The target is the molybdopterin-binding protein from Luteimonas.

Target sequence: MRRRAALPRFRRVAAGLVALALLPAAAHEHAQDPSLRASQPEPPEIASPVPVPLDEATLAALPRESVSARVHEATLRCEGVPLIALLRASGAIPEGRLGSPHLARYVLADARDGYRVLFSLAELDPGTGNRAAYVVDRCDGKALGDDTGPLRLLVPDDVRAARGVRQLEAITVVVAP

Starting binder sequence: SETERRIAQYEAQIAALRAERAAVPDNRELSNRERTRLWLSIVEAISGVLEMLREEKRKLAAQ

Co-folded model of the target and the binder:
């Protein structure tokens, strides 16, 4: 229980040093001979990370749905947009059926307070896992309060509401390592 | 108080790290793999500072 009392300052310095790792010299250390790379067929690269906009204009352009989900002993009735529709409209995933290069992609959802969950892209894809998730801004006829909103996730088919991120800060699509 | 000063310092660090994270997808000097690695490391750094912030807020609430 006392093992958290001495977080070293190097973590804050390391965060600053992470920013310095963007220097061009670090990128060049991974480069091979360009002529050698050009002579080999290269697979298409999948963009990563891909941020998904959550601004009001983006969400307002999408069809809204009513969704009900159990949270503990209560049922919330909320309104918002399907996560898969947001991902497609933002261009974060390809149109059509999810092909094999994209099956190794996942979606990170970050809360303002640092709570973090993930979904596999395959899990959300209607042709694969078809797990419904929603970005909602109203529940039970009211805009979300400060402790929950302005946005949250709901995942109605999850047994526990653990992936129902409150105060949703960011959604990002990432390629698995 | 010193607790309040540390809270403000952590909040500023989080804001700076979030700005750094937001710039990563547009860094054309990095490959997709390098961008992903850097982005995830910044996410981890944000999580670490947020944990320190929560601990300091608990101390303030106990005063």
């Amino acid at each position: 229980m006392r093992r958290r009392a001495a977080l070293p300052r190097f973590r804050r310095v390391a965060a600053g040093l992470v920013a310095l790792a963007l220097l061009p010299a670090a990128a060049h250390e991974h480069a091979q001979d360009p002529s050698l790379r050009a002579s080999q067929p290269e697979p298409p690269e999948i963009a990563s990370p891909v941020p998904v906009p959550l601004d009001e204009a983006t969400l307002a352009a999408l069809p809204r749905e009513s969704v009900s989900a159990r949270v503990h002993e209560a049922t919330l009735r909320c309104e918002g947009v399907p996560l898969i529709a947001l991902l497609r409209a933002s261009g974060a995933i390809p149109e059509g059926r999810l092909g094999s290069p994209h099956l190794a992609r996942y979606v990170l959802a970050d809360a303002r307070d640092g709570y973090r969950v993930l979904f596999s892209l395959a899990e959300l894809d209607p042709g694969t896992g078809n797990r419904a998730a929603y970005v909602v801004d109203r529940c039970d006829g009211k805009a979300l309060g400060d402790d929950t909103g302005p946005l949250r996730l709901l995942v109605p088919d999850d047994v526990r509401a653990a992936r129902g991120v409150r105060q949703l800060e960011a959604i990002t699509v990432v390629v698995a390592p | 108080s010193e607790t309040e000063r540390r809270i403000a310092q952590y909040e500023a660090q989080i804001a700076a790290l979030r700005a750094e994270r937001a710039a990563v997808p547009d860094n054309r000097e990095l490959s997709n793999r390098e961008r992903t690695r850097l982005w995830l490391s910044i996410v981890e750094a944000i999580s670490g500072v947020l944990e320190m912030l929560r601990e300091e807020k608990r101390k303030l609430a106990a005063q």

Every structure and binding outcome described here comes from prediction; none has been measured.

The first design swaps N to S at position 32 and I to Y at 42, both in the binder's second helix. N32 hydrogen-bonds to target E45 and the I46 backbone and rests against A47, while I42 has no steady partner. Computed binding goes down. The complex cannot be modelled reliably, so neither swap can be singled out, and the starting design stays.

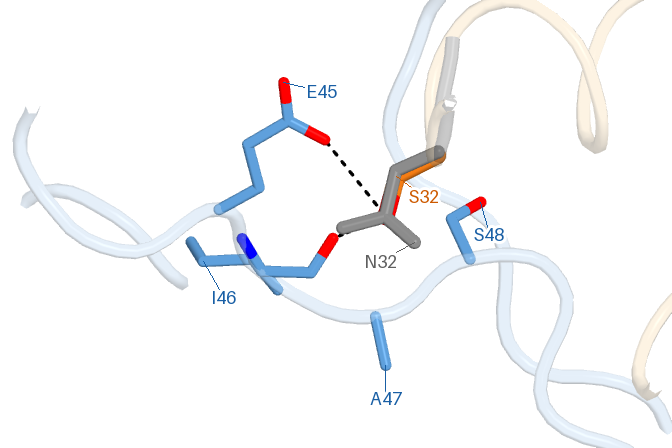
N to S at 32 near target E45, I46 and A47, with the old side chain gray, the new one orange and target residues blue. In every panel, a dashed line is a polar contact in that particular model; some don't hold up in repeat predictions, and the text doesn't count them.

Next come Q to D at position 9 and R to F at 18, in the first helix. Q9 makes no lasting contact, and R18 hydrogen-bonds to the backbone of target R112. Computed binding goes up sharply, making this the best design so far. D9 stays off the interface, but F18 lies against target D110, R112, G114 and E169. The binder shifts, bringing its I14 onto target D113 and its L50 onto G114 and Y115, while its R54 releases the D113 backbone. Broader packing may explain the gain, though the swaps are not tested separately.

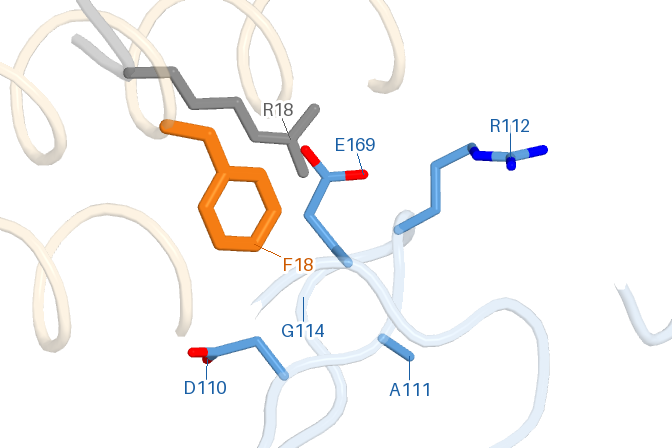
R to F at 18, with target D110, R112, G114 and E169.

With both carried forward, the swaps are R to L at 21, T to I at 36, L to E at 40 and L to Q at 50. R21 forms a salt bridge with target D110, T36 hydrogen-bonds to S48, L40 grazes Y106, and L50 covers D113 to Y115. The calculation strongly disfavors the set and finds no dependable pose. Removing polar partners while making hydrophobic positions polar could hurt in both ways.

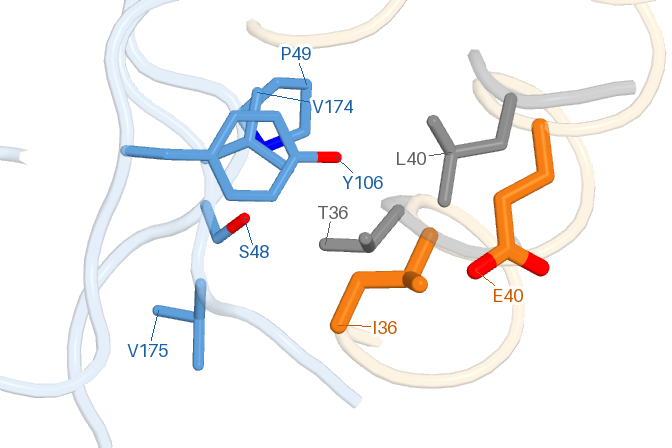
T to I at 36 and L to E at 40, laid onto the earlier pose near target S48, Y106 and V174.

Another design changes P to W at 25, R to Y at 33, I to S at 46 and L to K at 50. P25 sits against target P49 and P51, R33 has no regular partner, and I46 and L50 both meet target G114. Computed binding goes down steeply, and the binder's placement becomes uncertain. Disturbed nonpolar packing at two separate patches is a plausible cause.

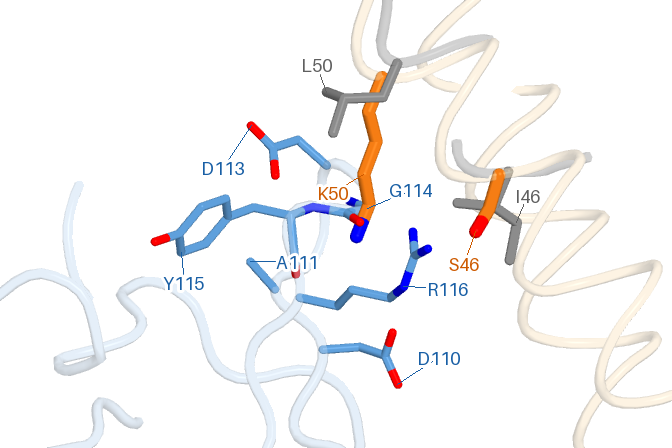
L to K at 50 and I to S at 46, overlaid on the earlier pose by target D113, G114 and Y115.

F to L at 18 is then combined with R to A at 21 and R to K at 35. F18 nestles around target R112, R21 pairs with D110, and R35 only brushes S48 and P49. This design is heavily disfavored. No trustworthy complex emerges, but alanine cannot keep the salt bridge, which may be part of the cost.

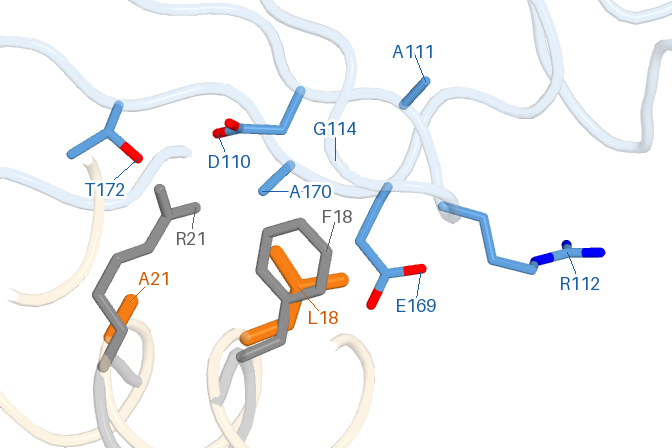
F to L at 18 and R to A at 21, placed on the earlier pose with target D110, R112 and E169.

The next pair is I to A at 14 and W to F at 39. I14 touches target D113, and W39 occupies a largely hydrophobic patch formed by target P49, L108, T172 and V174. Computed binding goes down. A14 loses its contact, F39 misses L108, and binder F18 leaves target D110, G114 and E169. Binder V24 now reaches target P49 and binder R54 regains the D113 backbone, apparently too little to repay the lost packing.

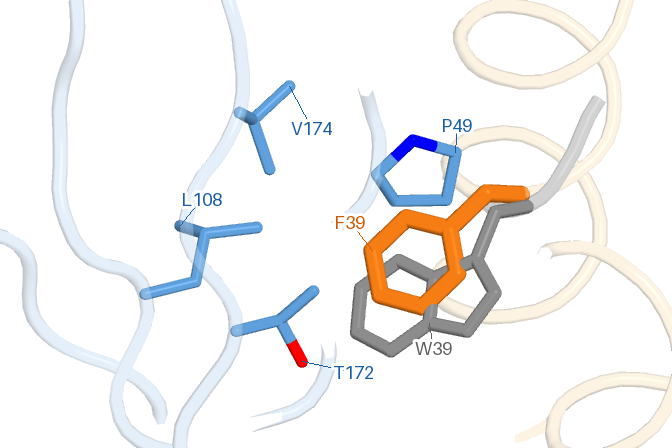
W to F at 39 among target P49, L108, T172 and V174, with the old binder laid onto the new pose.

Again from the best design so far come F to R at 18 and N to S at 32. F18 packs around target R112, and N32 holds the target loop from E45 to A47. Computed binding goes down a long way. With no reliable pose, there are no contacts to explain why.

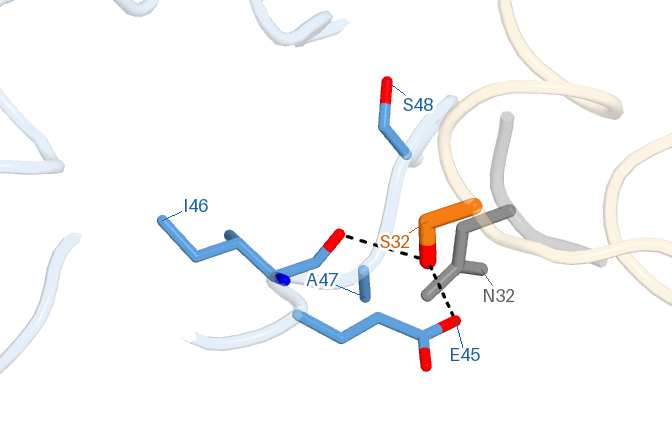
N to S at 32 beside target E45, I46, A47 and S48.

A further design takes F to A at 18, R to I at 21, N to A at 32 and R to Y at 33. The first three engage target R112, D110 and E45 respectively, among others, while R33 is free. The calculation disfavors it by a wide margin and cannot place the binder securely. Losing a ring, a salt bridge and side-chain hydrogen bonds together is probably too much.

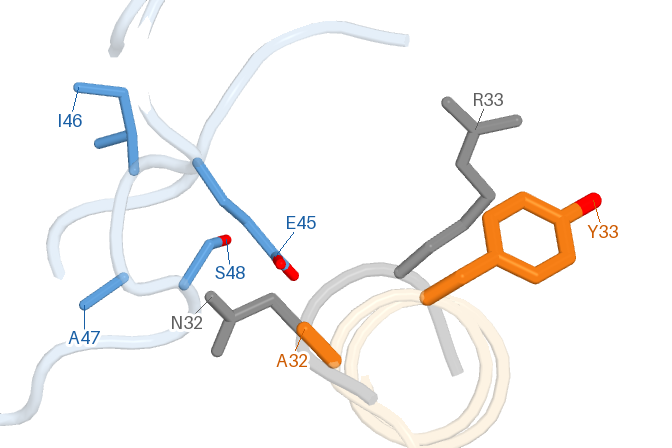
N to A at 32 and R to Y at 33, set on the earlier pose near target E45 to S48.

Now F to R at 18 joins T to H at 36 and S to Y at 47. F18 lies by target R112 and E169, T36 hydrogen-bonds to S48, and S47 to R116. Computed binding is about unchanged, and the swaps are not kept. In a shifted pose, R18 bonds to the R112 backbone and pairs with E169, as does binder R21, which leaves target D110. H36 keeps a bond to S48 and touches target V175, while Y47 bonds to D110 and leans on R116. These gains seem to balance the losses, including packing by binder I14 and P25.

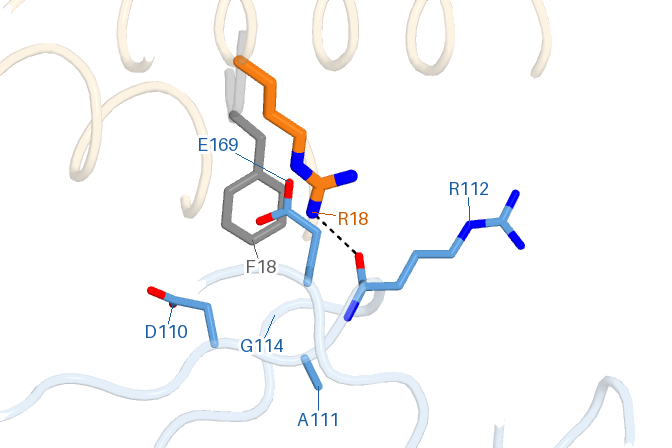
F to R at 18, shown with target D110, R112 and E169.

The following design swaps R to H at 21, the partner of target D110, and I to N at 46, which rests on target G114. Computed binding goes down markedly, leaving no well-defined complex. Histidine is shorter than arginine and mostly neutral, and asparagine is polar, so either could be responsible.

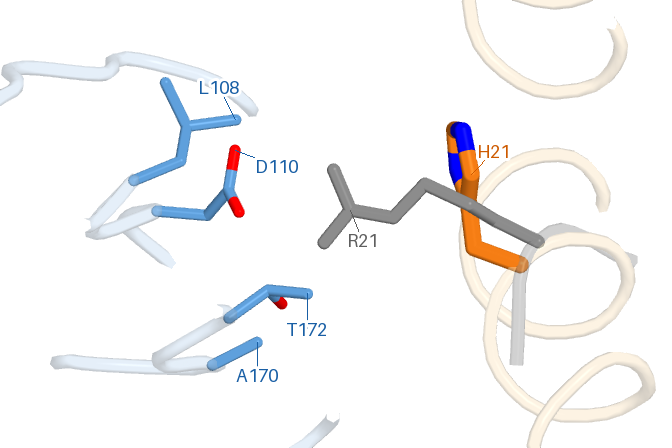
R to H at 21, mapped onto the earlier pose near target L108, D110, A170 and T172.

F to R at 18, N to S at 32 and W to F at 39 are then made together. The old residues contact the target's R112 region, E45 loop and hydrophobic patch, respectively. The calculation favors this combination, which becomes the best design so far. R18 bonds to the R112 backbone, both R18 and R21 form salt bridges with target E169, S32 bonds to E45 and the I46 backbone, and F39 reaches P49, L108, T172 and V174. As the pose shifts, binder V24 meets target P49 and binder R54 bonds to the D113 backbone, though binder I14 and L50 lose some packing.

Only F39 separates this from the strongly disfavored design with R18 and S32, so here the smaller ring makes the difference, perhaps by letting the helices settle differently. Its benefit appears to depend on context, since computed binding goes down when it accompanies A14 and F18.

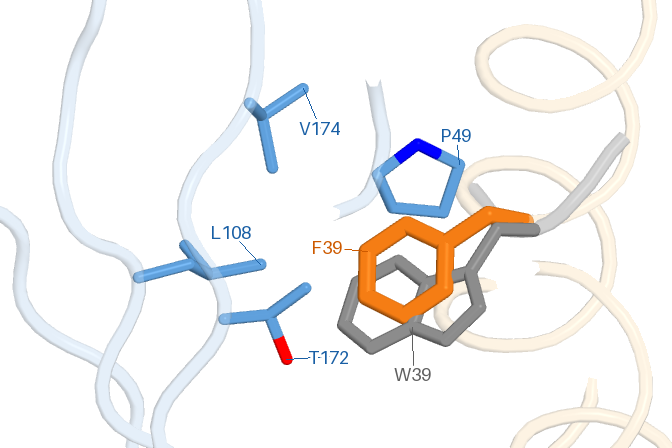
W to F at 39 against target P49, L108, T172 and V174, with the old binder superposed on the new pose.

On this new background come R to S at 18, R to M at 21, P to E at 25 and L to K at 38. Both arginines pair with target E169, P25 meets P49 and P51, and L38 has no steady contact. Computed binding goes down sharply, with no credible pose. Loss of both salt bridges is a likely contributor.

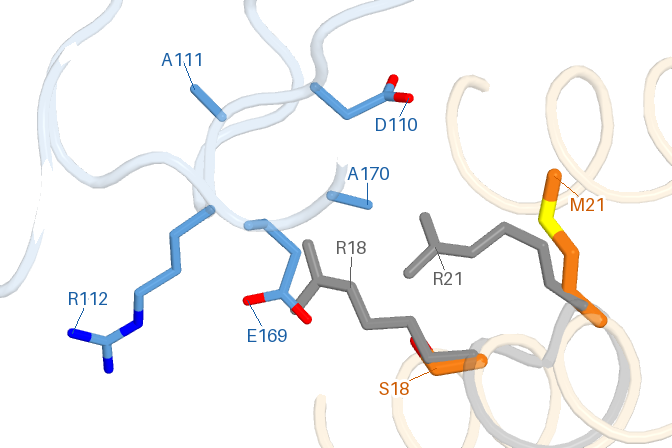
R to S at 18 and R to M at 21, laid onto the earlier pose by target D110, R112 and E169.

Another set is R to I at 18, P to A at 25, E to Q at 29 and R to L at 54. R18 holds target R112 and E169, P25 touches the two target prolines, E29 sits unengaged in the binder's loop, and R54 bonds to the D113 backbone. The design is strongly disfavored. Its pose is unresolved, possibly because three separate contacts are weakened at once.

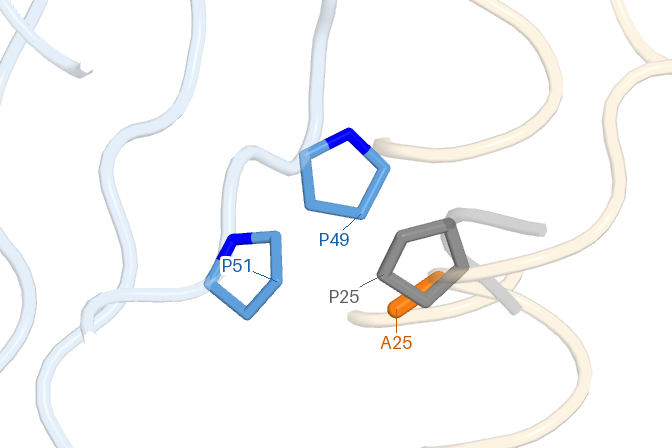
P to A at 25, overlaid on the earlier pose with target P49 and P51.

P to L at 25 is next paired with L to E at 50. P25 lies against target P49 and P51, and L50 against D113. Computed binding goes far down, and no firm placement is found. Glutamate beside D113 would be expected to repel it, and leucine may fit the prolines less neatly than a compact ring.

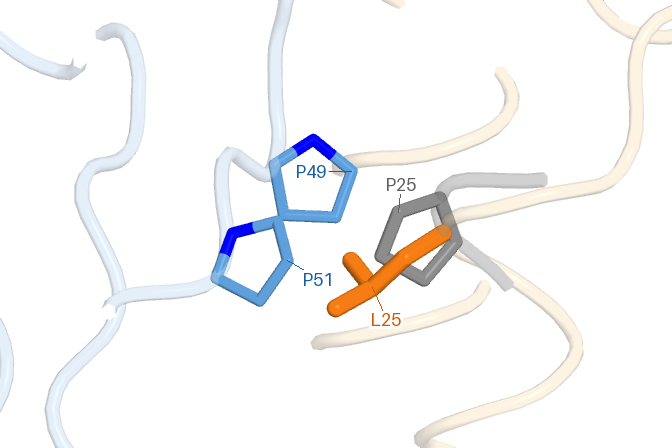
P to L at 25, placed on the earlier pose beside target P49 and P51.

In the second helix, a design changes R to E at 33, E to Q at 34, F to L at 39 and R to Y at 54. R33 skims target E45, E34 has no stable partner, F39 fills the hydrophobic patch, and R54 bonds to the D113 backbone. The calculation heavily disfavors it and yields no convincing complex. Leucine may cover the patch poorly, and E33 could put like charges near each other at target E45.

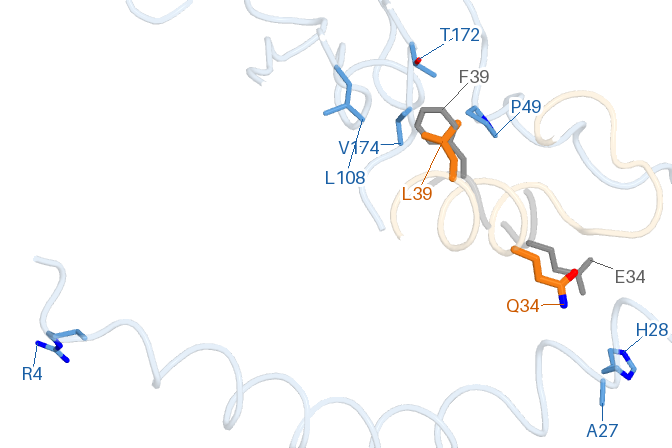
F to L at 39 and E to Q at 34, with target residues including P49, L108, T172 and V174.

Then come D to E at 9, A to D at 22, A to S at 45 and L to F at 50. Of the old residues, only L50 steadily touches the target, at D113. Computed binding goes up, and all four swaps are carried forward. F50 spans target D113 and G114, while the other three remain off the interface. Binder R18 adds a hydrogen bond to the target A111 backbone, and the backbone of binder V43 gains one to target R116. A flat ring suits the exposed backbone at a glycine, so F50 is a plausible contributor, though it is not isolated.

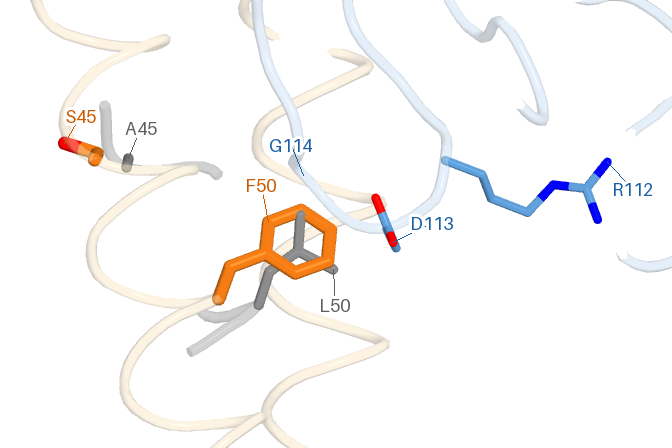
L to F at 50 and A to S at 45, with target R112, D113 and G114.

From there, the swaps are R to F at 21, S to T at 31 and F to M at 50. R21 pairs with target E169, S31 lightly touches E45, and F50 covers D113 and G114. Computed binding goes down steeply. No pose is dependable, but the missing salt bridge and the lost ring at 50 are both suspects.

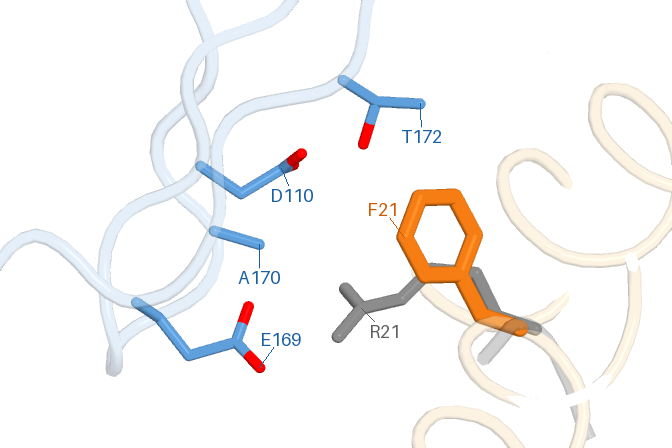
R to F at 21, set on the earlier pose near target D110, E169, A170 and T172.

The best design overall carries E9, D22, S32, F39, S45 and F50, with position 18 back at its original arginine. Its predicted binding is far above that of the start.

Final binder sequence: SETERRIAEYEAQIAALRAERDAVPDNRELSSRERTRLFLSIVESISGVFEMLREEKRKLAAQ

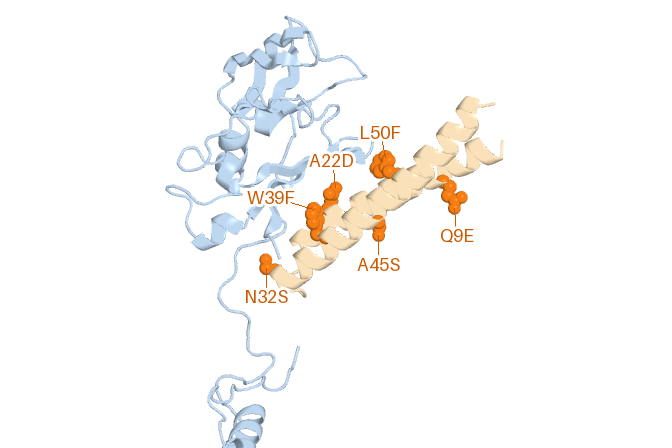
The whole final complex, with the target pale blue, the binder pale orange and side chains that differ from the start as orange spheres.

Against this target, the predictions favor an aromatic ring at binder position 39 on target P49, L108, T172 and V174, with phenylalanine preferred when R18 and S32 are present. Binder V24, P25 and L40 extend that nonpolar surface over target P49, P51 and V174. Position 50 does best with a hydrophobic side chain, phenylalanine in the best design, against target D113 and G114.

Around this packing, the favored polar contacts are arginines at 18 and 21 facing target E169, although phenylalanine also serves at 18 in a shifted pose. Small hydrogen-bonding side chains at 32, 36 and 47 meet target E45 and I46, S48, and R116 respectively, and histidine at 36 with tyrosine at 47 is tolerated in one combination.

The calculation disfavors every design that replaces R21 or P25, makes position 46 or 50 polar, or puts a small or aliphatic residue at 18. Those swaps always come with others, so they are patterns to avoid rather than proven individual causes. Combinations need judging as a whole, because the same swap can appear in both a favored and a disfavored design.